Engineer: The target is the HTH hxlR-type domain-containing protein from Mycolicibacterium madagascariense.

Target sequence: MEVALELIGTRSAMTLLREAFLGARRFDDLVARAGLSSMTASVRLKEFVAAGLMYKRPYQASYGTRCEYVLTDLGHACQPVVRALMQFGMEVEHSERVALDRSADAAS

Starting minibinder: MITKEEIREGAAENIRQFADEDDDEETIEQKIDYLFDDDDPDFQAILDLAARLVNAGDEAGLEAVEGLDLEPPQAAAVMAAIYLYRKRNA

Predicted structure:
């Protein structure tokens, strides 16, 4: 568990992985969809590459070289964790809605 | 002669514009140290290229590198090199 937390145990890491599972590969797309600062995204993506969760694949855009970030087999192994967090987040939102409704009923 | 160290220092200042608003100074410095690692081959390659171009006075080369779509660490280094070149040749 400690190794997993060191790699993916931040909001920014899990948010970037979520967007990668949803198909984002280009740096600009990952940053925009994750809603992160460019510096934070750069740090996390470098950590993912260094840990073997992703690799950089060059592609030709206009004149110049850009890279895509592609999930490895190890990177794909994170998908159940991301899905479980998303599901738990929905459970928390549902619980908050029920509590709010109970408070509104009691106040009448 | 403009050194890689001068370019690197300018890049460290330039990249701060990309920092998270909520990061304190210590966190920003840790992220800069990580991104500007001497063992990062992509960063070192751009740093080497930028240094060669500014010291050769290769203005066309500088414009070509500036036109590349670079990630923030590399873009910060290229911006620093161009600034130092223009300052020296003003």
């Amino acid at each position: 568990m400690e190794v997993a937390l060191e790699l993916i145990g931040t909001r920014s890491a899990m948010t970037l992985l979520r967007e990668a599972f949803l198909g984002a590969r280009r740096f600009d797309d990952l940053v925009a969809r994750a809603g992160l600062s460019s510096m934070t995204a750069s740090v996390r993506l470098k950590e993912f590459v260094a840990a073997g969760l992703m690799y950089k694949r060059p592609y030709q855009a206009s004149y110049g070289t850009r890279c895509e970030y592609v999930l490895t087999d190890l990177g794909h192994a994170c998908q159940p964790v991301v899905r479980a967090l998303m599901q738990f987040g929905m459970e928390v939102e549902h619980s908050e809605r029920v509590a709010l409704d109970r408070s509104a009923d009691a106040a009448s | 002669m403009i050194t890689k160290e001068e370019i690197r220092e300018g890049a460290a200042e330039n990249i701060r514009q990309f920092a998270d608003e909520d990061d304190d100074e210590e966190t920003i410095e840790q992220k800069i140290d990580y991104l500007f690692d001497d063992d990062d081959p992509d960063f070192q390659a751009i740093l080497d290229l930028a240094a060669r171009l500014v010291n050769a006075g290769d203005e066309a080369g500088l414009e070509a590198v500036e036109g590349l779509d670079l990630e923030p660490p590399q873009a910060a280094a290229v911006m620093a090199a161009i600034y130092l070149y223009r300052k020296r040749n003003a």

Analyst: All structures and binding effects here are computed estimates that would need experimental confirmation.

Engineer: Do I15E, D37S and L68V together improve binding? The binder's first-helix Ile15 packs against target Met39, while in its loops Asp37 grazes target Lys46 and Leu68 grazes target Tyr63, Gly64 and Thr65.

Analyst: No, predicted binding is far worse. Glu15 keeps Met39 and hydrogen-bonds to target Ser37, but Ser37 and Val68 of the binder make no lasting contact. The binder shifts, and its Phe18 and Ala19 lose hold of target Met39, which may explain the drop.

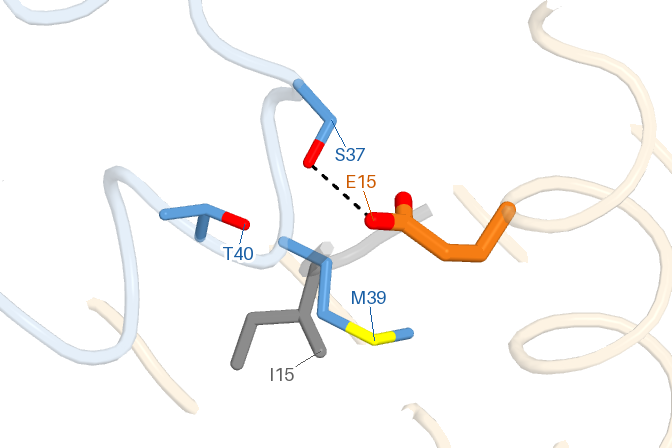
I15E near target Ser37, Met39 and Thr40, with the old side chain gray, the new one orange and target residues blue. Here and below, any dashes link polar atoms that lie close in one sampled model; the discussion ignores those that don't recur across predictions.

Engineer: Is E71N a stronger or weaker binder than the starting design? Binder loop residue Glu71 packs against target Phe27 and Tyr69 and hydrogen-bonds to that tyrosine.

Analyst: A far weaker one, by prediction, with no reliable bound arrangement. Asparagine is shorter and neutral, so Glu71's reach, charge or both probably matter.

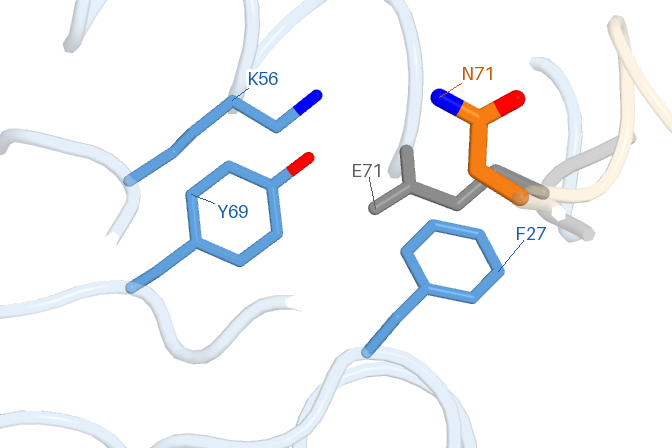
E71N overlaid near target Phe27, Lys56 and Tyr69.

Engineer: Evaluate D23E, L35E and D42T. On the binder, loop residue Asp23 brushes target Thr40, second-helix Leu35 rests on target Ser42 and Val43, and third-helix Asp42 forms a salt bridge with target Lys56.

Analyst: Predicted affinity falls sharply, and the docking becomes uncertain. Putting a charge against valine and removing a salt bridge could each be costly, but their effects can't be separated.

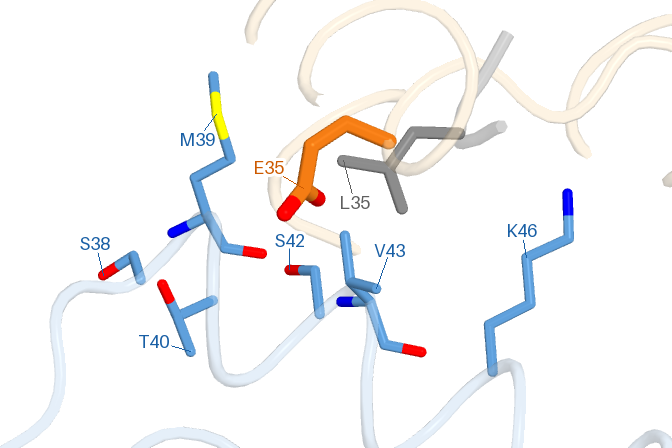
L35E overlaid near target Met39, Ser42, Val43 and Lys46.

Engineer: Do F18M, A19S and L35Y hurt binding? Binder Phe18, in the first helix, packs on target Ser38 and shares a backbone hydrogen bond with target Met39. Neighbouring Ala19 touches that methionine, and Leu35 meets target Ser42 and Val43.

Analyst: Yes, badly, in the prediction, and no convincing complex emerges. Serine adds polarity beside the methionine and tyrosine adds bulk beside the valine, either of which might disturb packing.

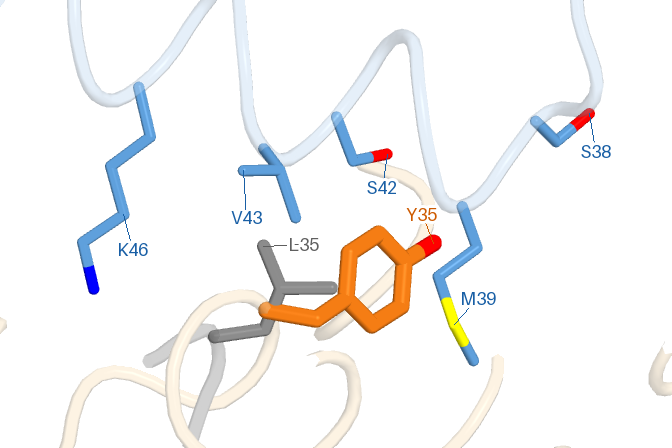
L35Y overlaid near target Met39, Ser42, Val43 and Lys46.

Engineer: Does A45E make it bind better? Ala45, in the binder's third helix, has no persistent target contact.

Analyst: Yes, predicted binding goes up, and this becomes the current lead. Glu45 packs against target Thr65 and hydrogen-bonds to its backbone. Binder Ile46 and Leu68 engage target Arg66, and binder Asp20 gains a hydrogen bond to target Ser37, although binder Phe18 loses its contacts. The longer side chain probably helps secure a strand that alanine cannot reach.

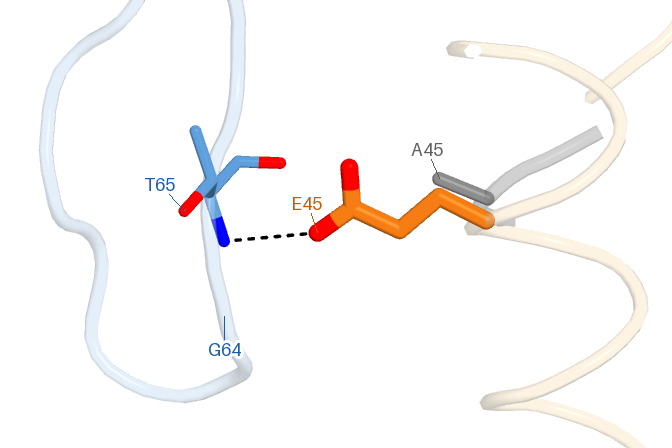
A45E overlaid near target Gly64 and Thr65.

Engineer: Is E45L, D69W and Q74E a stronger or weaker combination than the current lead? Binder Glu45 holds target Thr65. The binder's loop residue Asp69 touches target Arg26 and hydrogen-bonds with target Asp28, Tyr59 and Arg66, and its fifth-helix Gln74 also bonds to Arg66.

Analyst: It's predicted to be much weaker. Trp69 packs on target Phe27, Asp28 and Val31 and keeps a backbone bond to Arg66, but Leu45 and Glu74 make no sustained contact. The added packing apparently cannot replace the lost hydrogen bonds.

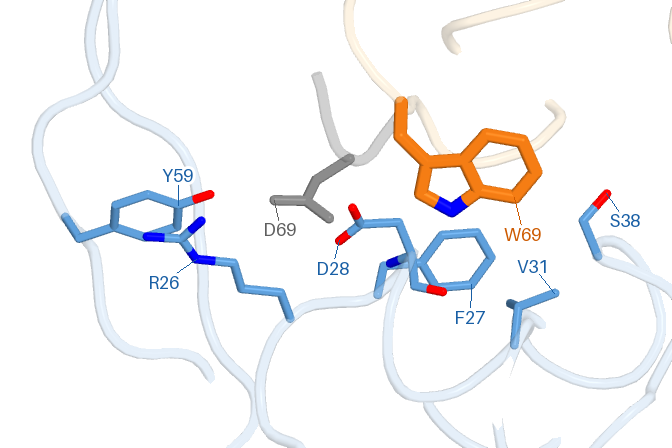
D69W near target Arg26, Phe27, Asp28, Val31 and Tyr59.

Engineer: How do L35Y, G61F and D69I affect affinity? Binder Leu35 lies on target Ser42 and Val43, fourth-helix Gly61 skims target Tyr63, and Asp69 bonds with target Asp28, Tyr59 and Arg66.

Analyst: Computed affinity drops steeply, with no dependable placement. Isoleucine cannot make aspartate's side-chain hydrogen bonds, and the two new rings may crowd the interface. Any of these could contribute.

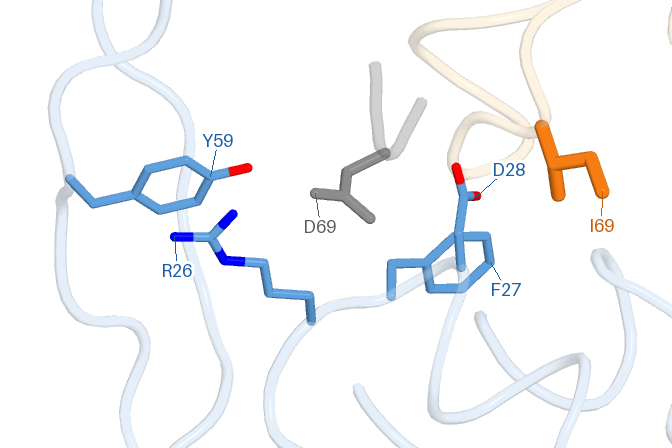
D69I overlaid near target Arg26, Phe27, Asp28 and Tyr59.

Engineer: Does E66L hurt? Glu66, in the binder's fourth helix, makes no regular contact with the target.

Analyst: No, predicted binding is essentially unchanged, so the lead stays. Leu66 also sits clear of the target, which probably explains the tolerance. Binder Asp20 loses a hydrogen bond to target Ser37 without evident cost.

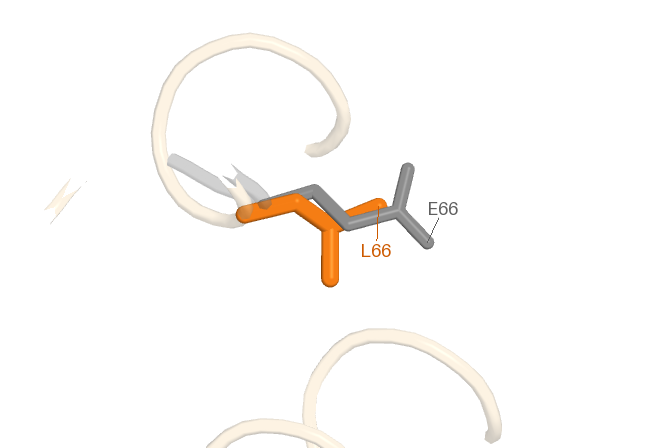
E66L, with no target residue close enough to draw.

Engineer: Do F36M, L68M and Q74E improve binding? Binder loop residue Phe36 has no stable target contact. Leu68 packs on target Tyr63 and bonds through its backbone to target Arg66, to which binder Gln74 also hydrogen-bonds.

Analyst: Yes, modelled binding rises, and all three join A45E in the current lead. Met36 stays off the target, Met68 packs against both Tyr63 and Arg66, and Glu74 forms a salt bridge with Arg66. Binder Phe18 regains its backbone bond to target Met39. Flexible packing and an opposite charge plausibly suit the arginine, but no substitution earns the credit alone, and Glu74 made no such bridge alongside E45L and D69W.

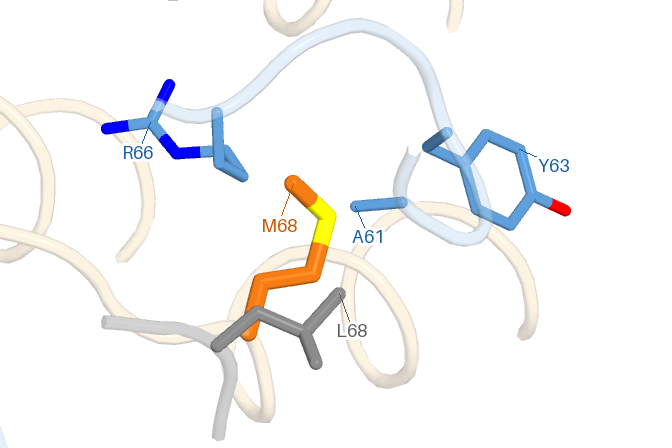
L68M near target Ala61, Tyr63 and Arg66.

Engineer: Stronger or weaker with L35T, E45L and L70I? Binder Leu35 now packs on target Met39, Ser42 and Val43. Glu45 only brushes target Gly64 and Thr65, and loop residue Leu70 lightly touches target Phe27 and Arg66.

Analyst: Weaker, according to the prediction. Thr35 keeps Ser42 and Val43 but misses Met39, Leu45 has no lasting contact, and Ile70 remains marginal. Binder Phe18 and Ala19 also release Met39, so a poorer fit around that methionine may contribute.

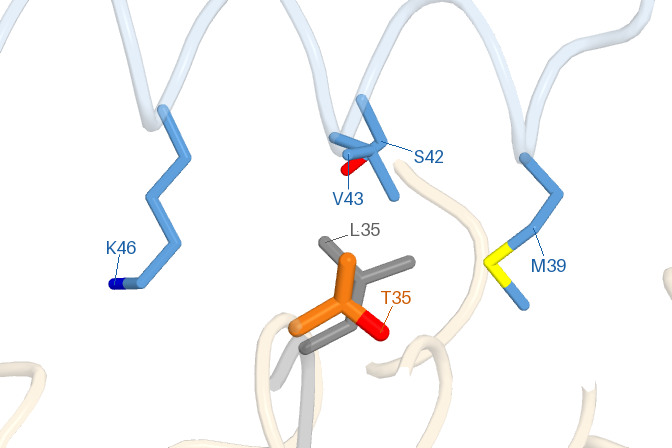
L35T near target Met39, Ser42, Val43 and Lys46.

Engineer: Evaluate K31F, E45A and E71D. Lys31, in the binder's second helix, packs on target Met39 and Val43 and hydrogen-bonds to target Thr40. Binder Glu45 grazes target Gly64 and Thr65, while Glu71 packs on target Phe27 and Tyr69 and bonds to target Ser42 and Tyr69.

Analyst: Expected affinity decreases greatly, and the binding position is unresolved. Phenylalanine lacks lysine's flexibility and hydrogen-bonding tip, and aspartate shortens the reach toward Tyr69. Both are plausible liabilities.

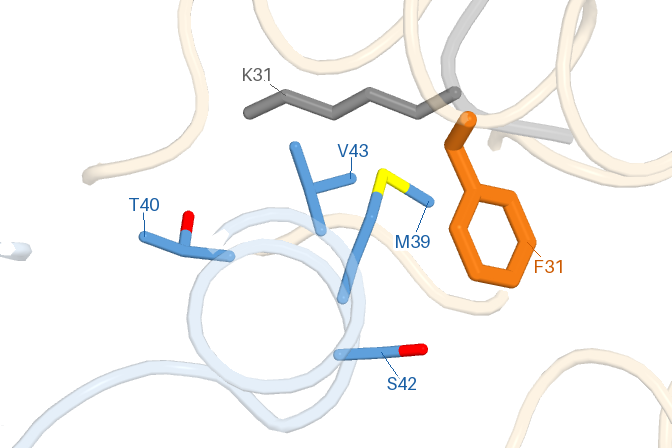
K31F near target Met39, Thr40, Ser42 and Val43.

Engineer: Do E45A, M68L and E71D hurt? Binder Glu45 skims target Gly64 and Thr65, Met68 lies against target Tyr63 and Arg66, and Glu71 contacts target Phe27, Ser42 and Tyr69.

Analyst: Yes, predicted binding suffers. Ala45 is out of contact, Leu68 loses Tyr63, and Asp71 keeps Phe27 and Ser42 but loses Tyr69. As with E71N, length seems to matter. The drop is milder than in the previous design, which casts suspicion on K31F, though the two also differ at position 68.

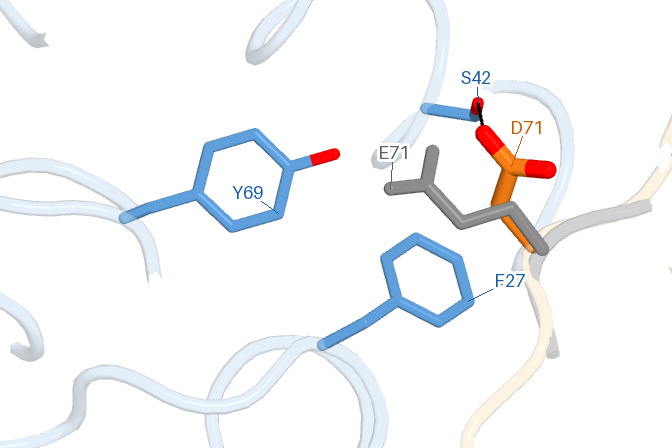
E71D near target Phe27, Ser42 and Tyr69.

Engineer: Does L35F alone help? Binder Leu35 sits against target Met39, Ser42 and Val43.

Analyst: No, it's predicted to bind far worse. Phe35 touches the same residues, but binder Phe18 and Ala19 lose Met39 while Ile15 picks it up, and binder Asp20 trades packing for hydrogen bonds to target Ser37 and Thr40. Since designs carrying glutamate, tyrosine or threonine here also fall behind, leucine's particular shape and nonpolar character probably fit best.

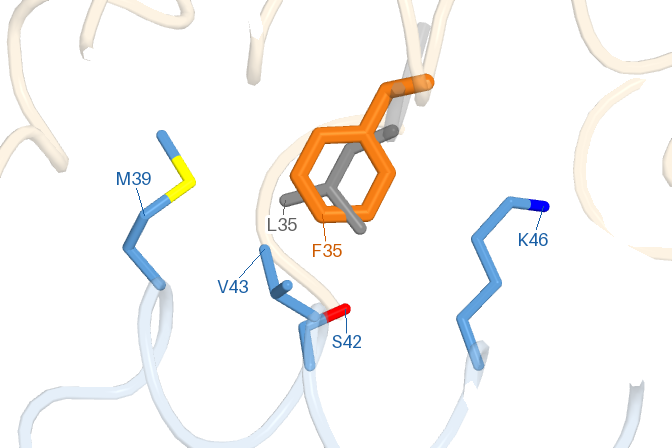
L35F near target Met39, Ser42, Val43 and Lys46.

Engineer: Is A19L stronger or weaker than the current lead? The binder's loop residue Ala19 packs against target Met39.

Analyst: Weaker in the prediction. Leu19 still meets Met39, but binder Phe18 loses its backbone bond there, Asp20 its packing on target Ser37, and Lys31 its bond to target Thr40. The larger side chain probably pushes its neighbours away from the target.

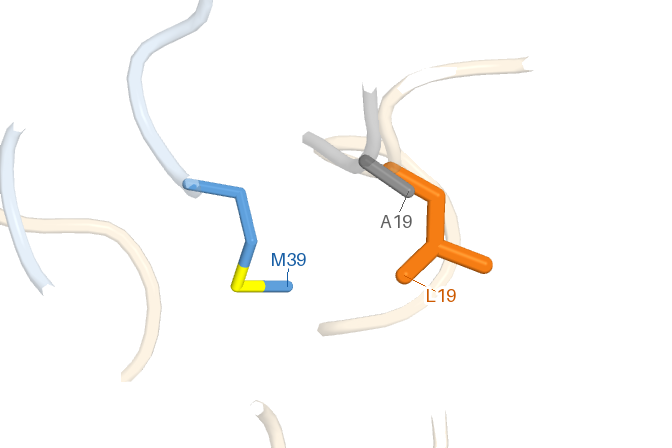
A19L beside target Met39.

Engineer: What does A64E do to affinity? Ala64, in the binder's fourth helix, packs on target Tyr63.

Analyst: It has no discernible effect on predicted affinity, and isn't kept. Glu64 still packs on Tyr63, perhaps using its nonpolar stem while the charge stays in solvent.

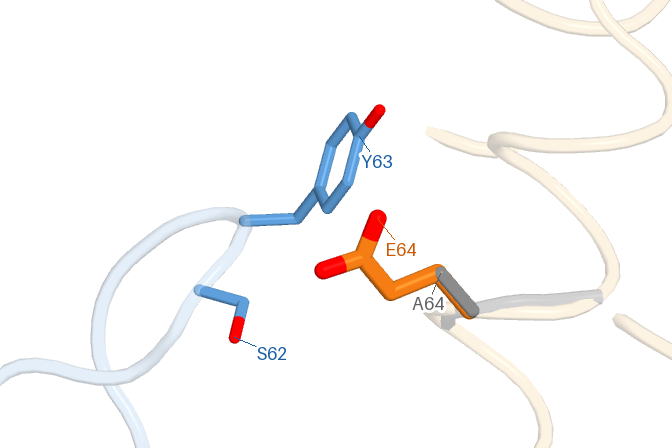
A64E near target Ser62 and Tyr63.

Engineer: Does I15F hurt? In the current lead, binder Ile15 makes only glancing contact with target Met39.

Analyst: Yes, computed binding is much weaker. Phe15 packs on Met39, but binder Phe18 and Ala19 let go of it, and Asp20 rearranges as it does with L35F. The design carrying I15E loses those Met39 contacts too, suggesting that position 15 matters for how its neighbours sit.

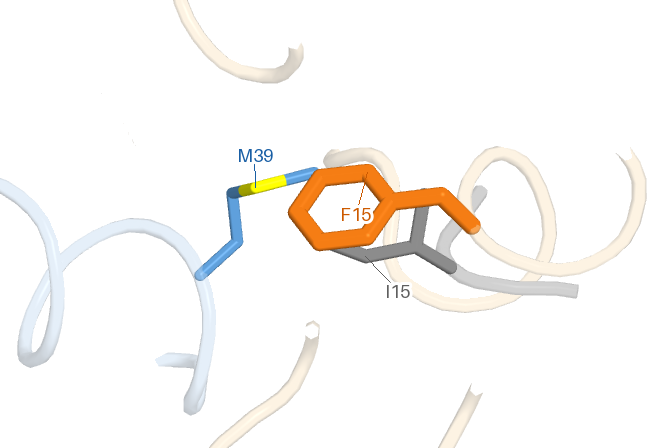
I15F beside target Met39.

Engineer: Do F18Y, D20L and G61A improve binding? Binder Phe18 has its backbone bond to target Met39, loop residue Asp20 packs on target Ser37, and Gly61 grazes target Tyr63.

Analyst: No, predicted binding is worse. Leu20 keeps Ser37 and Ala61 packs on Tyr63, but Tyr18 only brushes target Ser37, Ser38 and Met39. The lost backbone bond may outweigh new contacts, including a salt bridge from binder Glu26 to target Arg44 that comes with a nearby like charge, target Glu47.

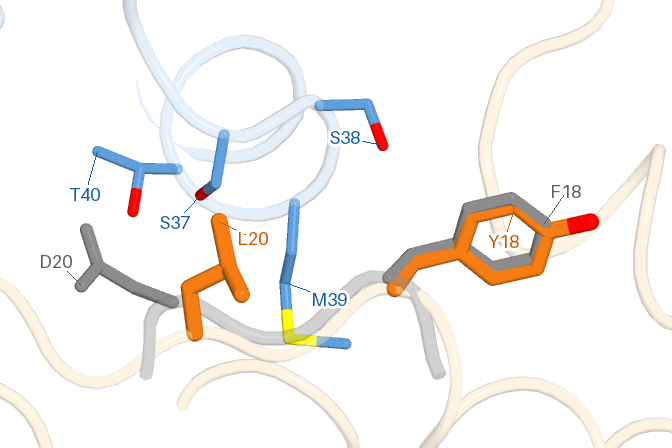
F18Y and D20L near target Ser37, Ser38, Met39 and Thr40.

Engineer: Which design is best overall?

Analyst: The one carrying F36M, A45E, L68M and Q74E. It has a confidently modelled interface and is predicted to bind far better than the start.

Final sequence: MITKEEIREGAAENIRQFADEDDDEETIEQKIDYLMDDDDPDFQEILDLAARLVNAGDEAGLEAVEGMDLEPPEAAAVMAAIYLYRKRNA

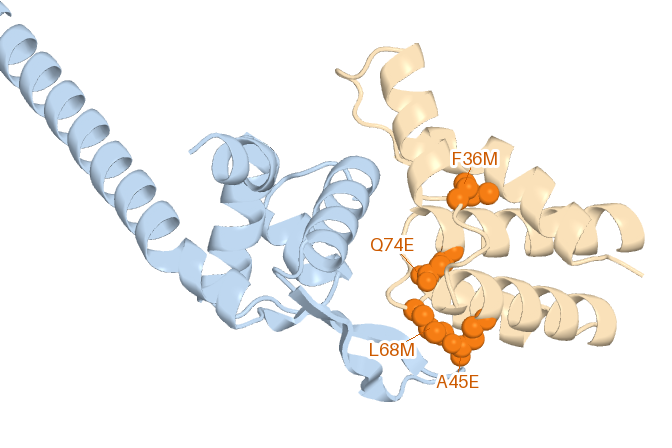
The final complex, with the target pale blue, the binder pale orange and the side chains that differ from the start as orange spheres.

Engineer: What does this target want from a binder?

Analyst: Around target Met39, Thr40 and Val43, the predictions favor a close fit: isoleucine at binder position 15, a small Ala19, a flexible Lys31 and leucine at 35, with Phe18's backbone within bonding reach. Extra bulk at 15, 19 or 35 is disfavored even when it touches the target.

At target Phe27, Ser42 and Tyr69, they favor a full-length glutamate at binder position 71, flanked by Pro72 for packing and Asp69 for backbone hydrogen bonds. Shortening 71 or making 69 hydrophobic appears only in weaker designs.

Target Tyr63 is covered by nonpolar binder residues Leu49, Leu53, Ala64, Val65 and Met68, though 64 tolerates glutamate. Binder Tyr34 packs on target Val43, Lys46 and Glu47, while Asp37, Asp42 and Glu74 pair with target Lys46, Lys56 and Arg66 respectively. The predictions also favor keeping Glu45 near target Thr65, although its contact is light in the final design.